Biochemist: The site on this acyl-CoA thioesterase from a Clostridiales bacterium poses a mixed chemical problem. A strand offers backbone hydrogen bonds, while its side chains and the neighboring helical surface mingle greasy groups with charges of both signs. A binder has to accommodate them all.

The target is: MNVQPFIRKANYYETDQMGIIHHSNYIRYFEEARIHFMNELGFGYDKVVAGGVDIAVLEVRCRYKTMVRYGDTMRIHVTIKELTPARLVVGYRIEDNETGELKTTGESTHCFLSCGEHRVVRLSKTLPELYGLFEQCATRKQAEGEA

The starting minibinder, 67 residues long, is: VLFEEFARLAAEDFLAKVRKRDRIDESTVRFSVDDDGDLTVTVTVESKNGERTATVRYYNFDGVWRF

In silico complex, binder last:
């Protein structure tokens, strides 16, 4: 499964007085990239909700390597780092779209809840098609060196 | 509004209040819902001056959280 990265321009309103993207914005960037990733798989969030599931966030980590500035265009790569029937770990890499410079890395950790009762469900049973798509995308590399 | 959307907005609001002058190397945001259904957001930031953690609670009123 080959999913295109999410392309997003840094907005003026997202920057501080020095033209640098506020750290508060990166959770939203990751969410937007994750939504795009799901749409590229052909199984968007509308379809997940229609299937009775919410993908709930438990944790977001963000590592700031270099600063994103007003006018930069971000290229955000999304990977599936871990997948079990009850847990999903999503990885993020933000690169400058023009130069390829690595700006930011991150991860988000998720569980799967039923929409009505908000009880933990097993994705492999409740949405087997989506679980299969995630399995195809999952990375199992022991070391993520320079690649 | 789904849990993730409110949790994201709450985390953004909290991170915006962290002192902007600090150079932050890493941030970690954790979300939990307690027995009463209230959302707790815990933010940890790491800088060269050390690690700082703060926690904010949002009250649940029948599926609607408030500051």

How do they meet?

Structural biologist: Every structure and outcome here is computed, so the verdicts come from prediction and not from an assay. The binder's first strand pairs with target Leu58, Val60, Cys62 and Tyr64, while its first helix lies against target Ser24, Ile27, Arg28 and Arg34. Each design is made from and compared with the baseline, the best design so far.

Biochemist: What does E26T/S27M/R30K do?

Structural biologist: It ranks higher and becomes the baseline. Binder Met27 gives up serine's hydrogen bond to target Tyr64, but rests against both that ring and target Ile27, a plausible home for a flexible nonpolar chain. Binder Thr26 and Lys30 still touch target Arg61 and Glu59, respectively, without their predecessors' salt bridges. No mutation can take sole credit.

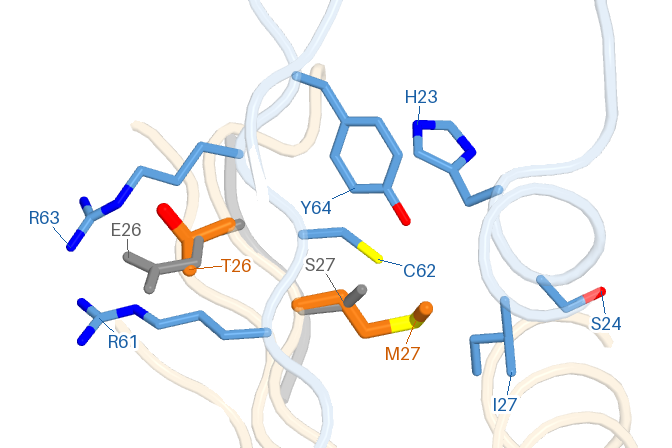
S27M and E26T near target Ile27, Arg61, Arg63 and Tyr64, with old side chains gray, new ones orange and target residues blue. The close-ups each come from a single predicted structure, whose polar contacts are dashed; the description keeps to bonds found in a majority of the models.

Biochemist: And L15H/V29A?

Structural biologist: The calculation disfavors it. Binder His15 reaches target His22 as well as His23, and binder Ala29 keeps the backbone bond to target Val60. Both mutations reduce hydrophobic character, which may outweigh the added contact.

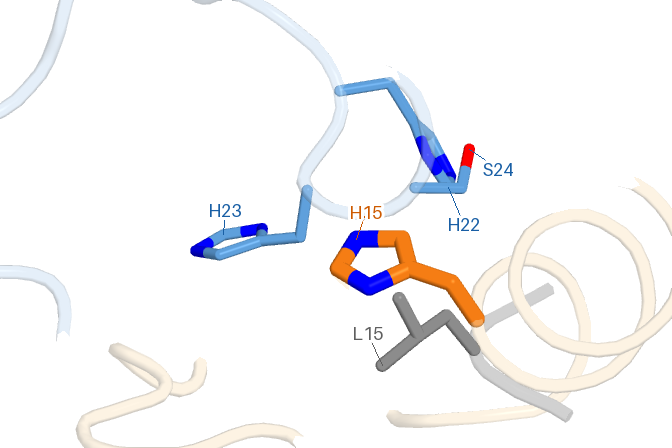
L15H beside target His22, His23 and Ser24.

Biochemist: How does L2S/T26S/M27S fare?

Structural biologist: It ranks far lower, and the binder shifts position. Binder Ser2 loses leucine's backbone bonds to target Ile55 and Val57, and binder residue 26 moves from target Arg61 to Arg63. Binder Ser27 regains the hydrogen bond to target Tyr64 but leaves target Ile27, possibly a poor trade.

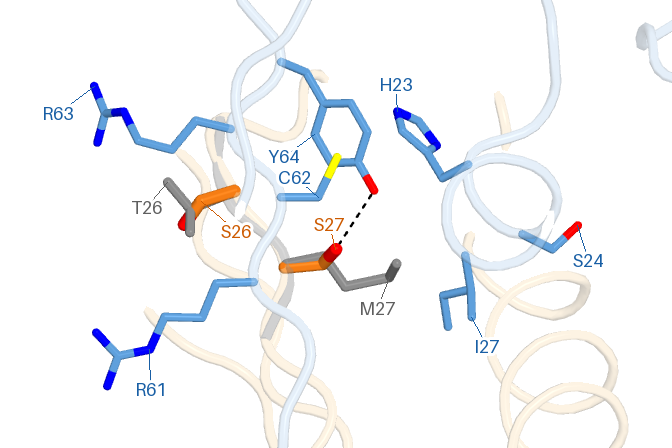
M27S and T26S with target Ile27, Arg61, Arg63 and Tyr64.

Biochemist: What about A11L/V29I/V64R?

Structural biologist: The ranking hardly moves, so the baseline stays. Binder Leu11 touches target His23 in addition to Ser24, and binder Ile29 preserves the pairing with target Val60. Binder position 64 has no stable contact as either valine or arginine.

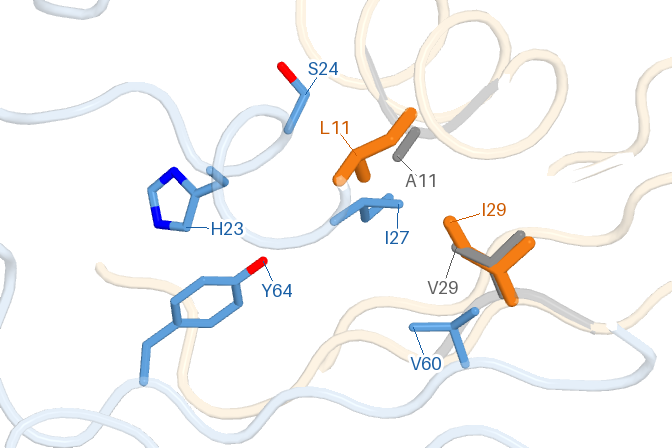
V29I and A11L with target His23, Ser24, Ile27 and Val60.

Biochemist: And L2I/D25I/V64R?

Structural biologist: Predicted binding is about the same. Binder Ile2 keeps leucine's contacts and adds target Asp54. Binder Ile25 bonds to target Tyr64 just as aspartate does, through backbone atoms that both residues share.

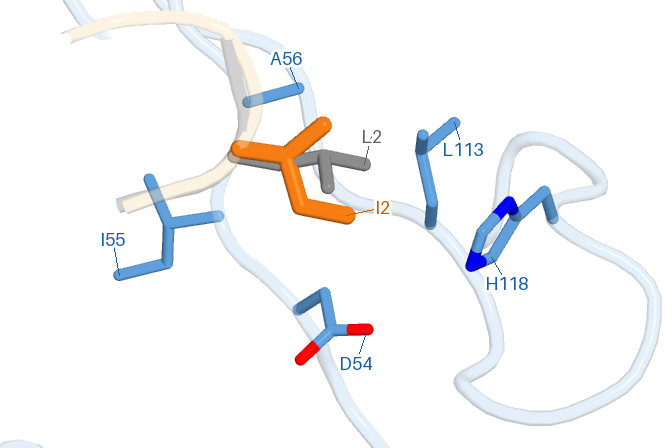
L2I near target Asp54, Ile55, Ala56 and His118.

Biochemist: What happens with D25E/V64R?

Structural biologist: It ranks about level with the baseline. Lengthening the acid at binder position 25 leaves its backbone bond to target Tyr64 intact, and binder Arg64 again finds no lasting partner.

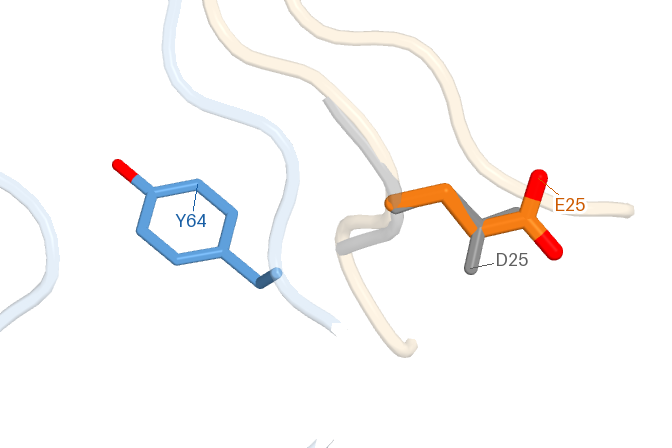
D25E beside target Tyr64.

Biochemist: How about E4R/T26W?

Structural biologist: That is predicted to weaken binding greatly. Binder Glu4 forms a salt bridge with target Arg34 despite sitting near target Glu31; arginine bridges to that glutamate instead. This looks attractive locally, but binder Val1 loses its contacts with target Glu31 and Ile55, and binder Leu2 its backbone bond to Ile55. Meanwhile, bulky binder Trp26 lies against target Arg61 and Arg63. Either mutation could contribute.

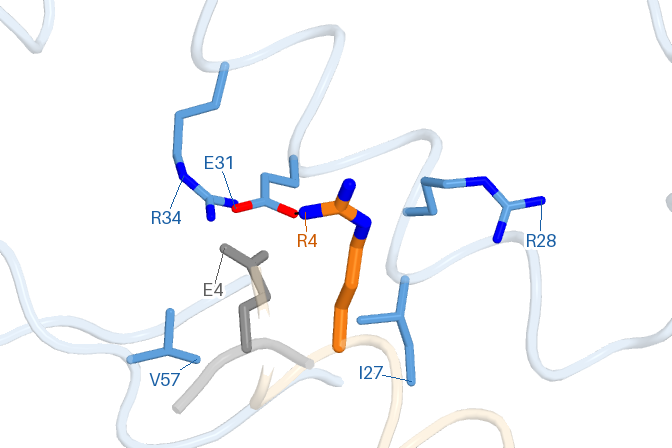
E4R among target Ile27, Arg28, Glu31, Arg34 and Val57.

Biochemist: What comes of F3Y/A7G?

Structural biologist: The modelled interface improves, and both mutations carry forward. Binder Tyr3 touches target Ala56 as phenylalanine does, and binder Gly7, like alanine, only grazes target Ile27. Binder Phe31 gains contact with target Glu59, but these small differences do not really explain the result.

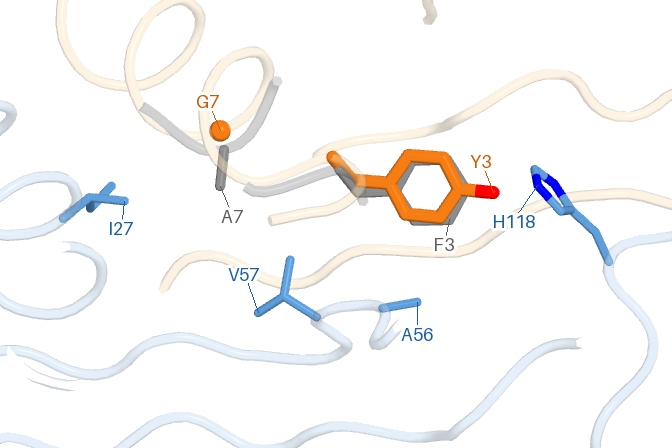
F3Y and A7G with target Ile27, Ala56, Val57 and His118.

Biochemist: And L2S/F31I?

Structural biologist: The calculation has no clear preference, so neither is kept. Binder Ser2 gives up backbone bonds to target Ile55 and Val57. Binder Ile31 loses phenylalanine's packing against target Val57, Leu58 and Glu59, while retaining the backbone bond to Leu58. The contacts do not explain why these losses leave the ranking level.

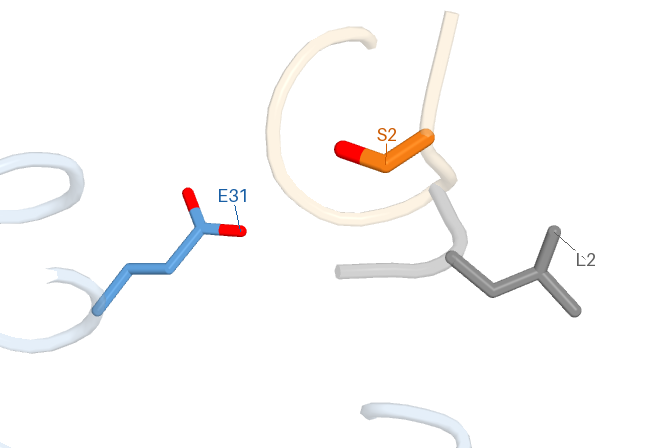
L2S near target Glu31, with the old binder laid onto the new pose.

Biochemist: What does L2N/Y3F give?

Structural biologist: It is expected to be a stronger binder and becomes the baseline. Binder Asn2 lets go of target Ile55, Ala56 and Val57, and the restored binder Phe3 only brushes Val57. Along the helix, binder Glu4 gains target Ile27 and binder Arg8 gains target Asn25. Releasing the binder's tip may let the helix settle better.

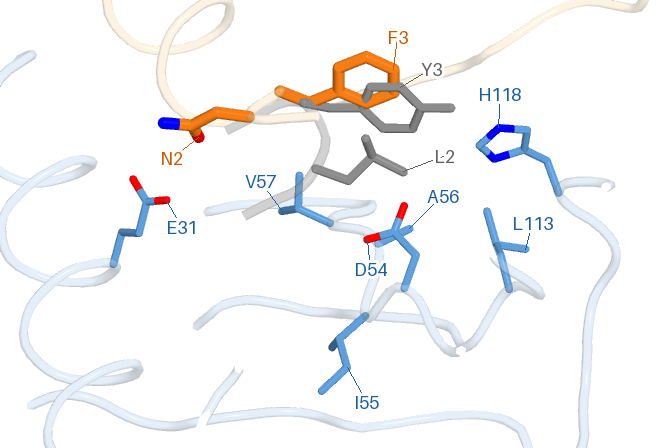
L2N and Y3F with target Glu31, Ile55, Ala56 and Val57.

Biochemist: How does E4S/R8Q/D25I compare?

Structural biologist: It ranks lower. Binder Ser4 loses glutamate's packing and its salt bridge to target Arg34. Binder Gln8 hydrogen-bonds to target Asn25 and Arg28, but the bridge from binder Glu5 to that arginine disappears. Binder Ile25 preserves the strand pairing, so the helix changes seem the likelier cause.

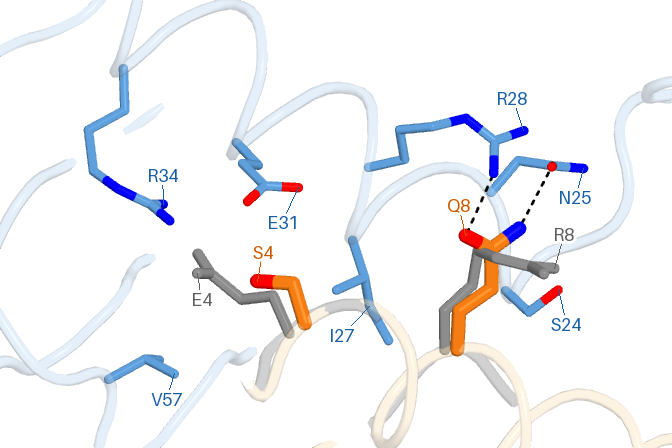
R8Q and E4S near target Asn25, Arg28, Glu31 and Arg34.

Biochemist: And D25Q/V29R?

Structural biologist: The calculation strongly disfavors it and cannot place the binder reliably, so there are no new contacts to interpret. In the baseline, these positions pair with the backbone of target Tyr64 and Val60. Since other replacements at binder position 25 are tolerated, I suspect the long, charged arginine suits valine's nonpolar surroundings poorly.

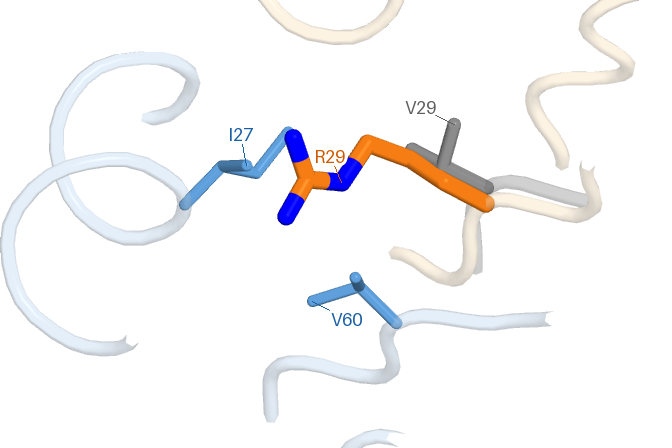
V29R near target Ile27 and Val60, with the variant laid onto the earlier design's pose.

Biochemist: What about R8Q/E12R?

Structural biologist: Expected binding is essentially unchanged, and the baseline stands. Binder Gln8 removes a positive charge near target Arg28 and hydrogen-bonds to it and to target Asn25, while binder Arg12 reaches target His22. These gains may offset the lost bridge between binder Glu5 and target Arg28. That also casts suspicion on E4S in the earlier design containing R8Q.

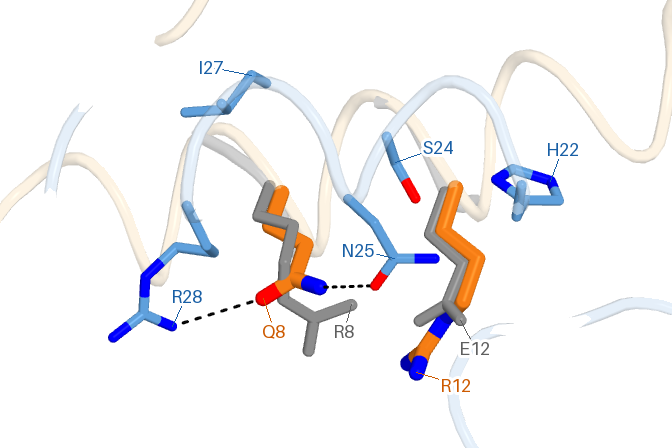
R8Q and E12R with target His22, Ser24, Asn25 and Arg28.

Biochemist: What follows from A10E/V29L?

Structural biologist: The modelled interface deteriorates. Binder position 10 makes no consistent contact either way. Binder Leu29 keeps its backbone bond and reaches target Ile27, but binder Glu4 loses that same residue, and binder Arg8 loses target Asn25. Leucine may crowd the helix in a way that beta-branched valine and isoleucine do not.

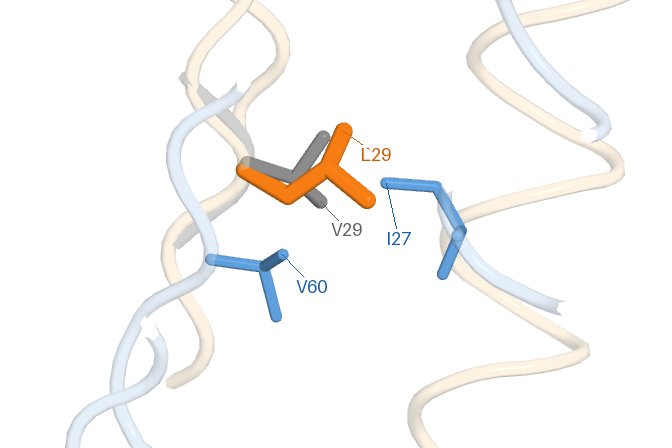
V29L beside target Ile27 and Val60.

Biochemist: And N2D/R23A/F31I?

Structural biologist: It is expected to be a weaker binder. Binder Asp2 puts a negative charge near target Glu31, binder Ala23 loses arginine's hydrogen bond to the backbone of target Lys65, and binder Ile31 sheds packing against target Val57 and Leu58. F31I also appears in a design that ranks level, so it may not be the main cost.

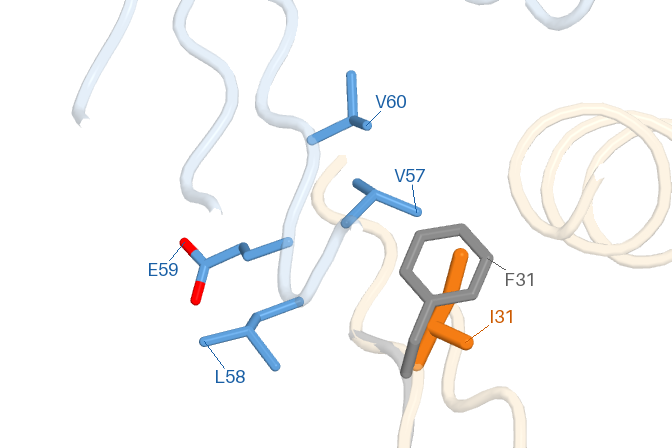
F31I along target Val57, Leu58, Glu59 and Val60.

Biochemist: How does R8D/I24L/D25L do?

Structural biologist: It ranks far below the baseline. Binder Asp8 gains a salt bridge to target Arg28, but binder Glu5 loses its own, and the original arginine's contacts with target Ser24 and Asn25 vanish. Binder Leu24 and Leu25 retain the existing contacts. The new bridge may merely replace another, though the size of the drop remains unexplained.

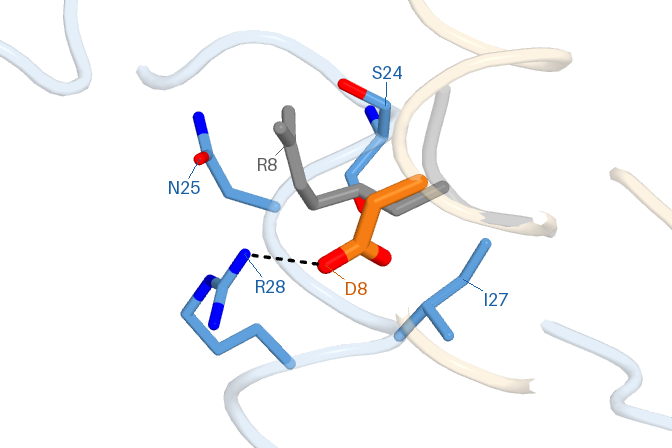
R8D with target Ser24, Asn25, Ile27 and Arg28.

Biochemist: What about D25K/M27S?

Structural biologist: Binding is predicted to weaken sharply, and no trustworthy arrangement of the complex emerges. Serine lacks the nonpolar reach that lets binder Met27 span target Ile27 and Tyr64. That would fit the earlier design containing M27S, although binder Lys25 could contribute too.

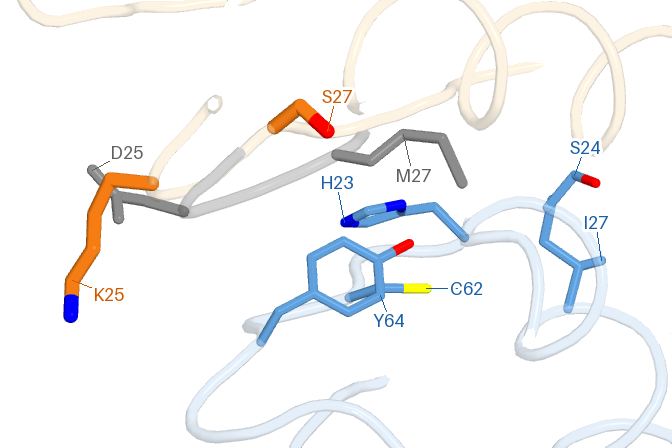
M27S and D25K near target Ile27, Cys62 and Tyr64, with the variant laid onto the earlier design's pose.

Biochemist: And E4D/I24R?

Structural biologist: The modelled interface deteriorates badly. Binder Asp4 keeps the bridge to target Arg34, but the shorter acid no longer touches target Ile27 or Val57. Binder Arg24 only skims target Tyr64, whereas isoleucine nestles against both that ring and target His23. Lost packing at either position could be responsible.

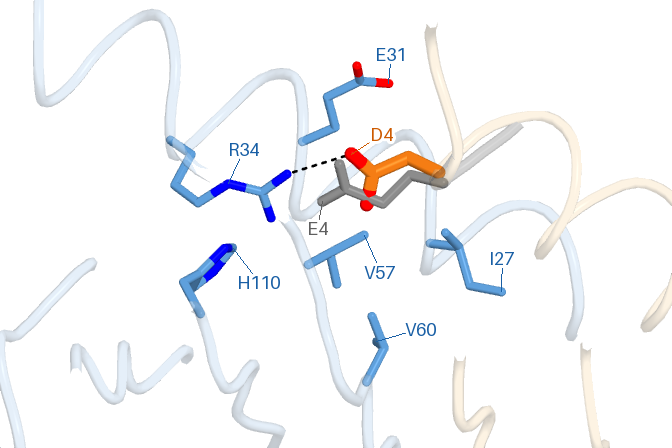
E4D among target Ile27, Glu31, Arg34 and Val57.

Biochemist: What does E4K/M27A do?

Structural biologist: It is heavily disfavored by the calculation. Binder Lys4 retains only target Val57, and its positive charge cannot pair with target Arg34. Binder Ala27 holds on to target Cys62 and Tyr64 but falls short of Ile27. Binder Glu5 and Arg8 also lose contacts, suggesting a disturbance along the helix.

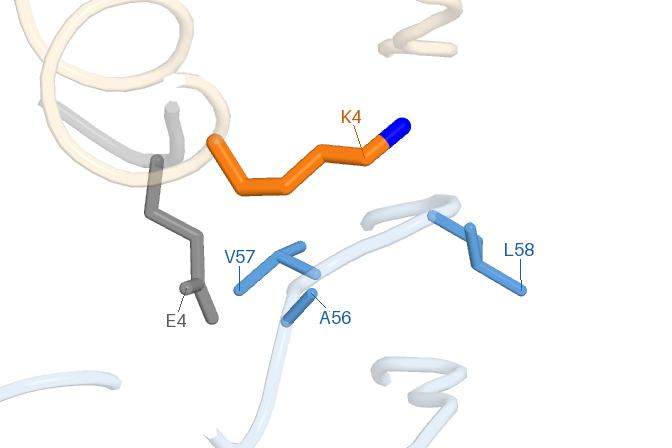
E4K near target Ala56, Val57 and Leu58, with the old binder laid onto the new pose.

Biochemist: Which design is best overall?

Structural biologist: The baseline reached with L2N/Y3F, which ranks far higher than the start and has a confidently predicted interface. It carries L2N/A7G/E26T/S27M/R30K, with binder position 3 back to phenylalanine.

Its sequence is: VNFEEFGRLAAEDFLAKVRKRDRIDTMTVKFSVDDDGDLTVTVTVESKNGERTATVRYYNFDGVWRF

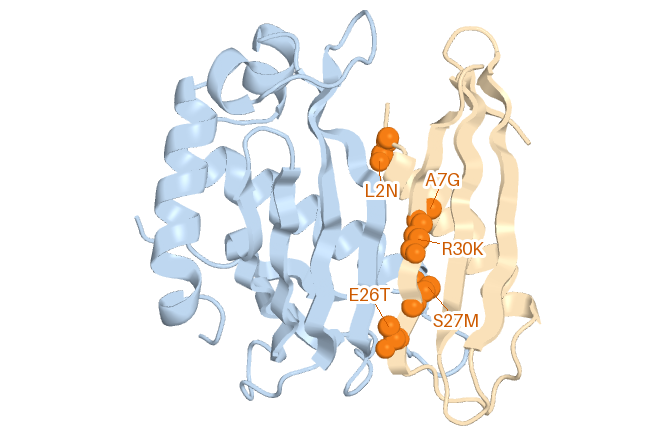
The final complex, with the target pale blue, the binder pale orange and side chains that differ from the start as orange spheres.

Biochemist: So what does this target want from a binder?

Structural biologist: The predictions favor a strand paired through binder positions 25, 27, 29 and 31 to target Tyr64, Cys62, Val60 and Leu58. Side-chain preferences are inferences, because the mutations come in groups. They point to a long nonpolar residue such as methionine at binder position 27, spanning target Ile27 and Tyr64, and to valine or isoleucine at binder position 29. Binder Ile24 and Phe31 supply flanking packing, binder Arg23 bonds to the target backbone, and binder position 25 accepts acidic or nonpolar residues.

On the binder's helix, they favor Glu4, with both the charge for target Arg34 and the length to reach target Ile27 and Val57. Arginine or glutamine at binder position 8 engages target Ser24, Asn25 and Arg28, while binder Leu15 covers target His23. Within the binder, the predictions argue against shortening residue 4 or 27, putting a positive charge at 4, 24 or 29, and trading established packing for an appealing new salt bridge.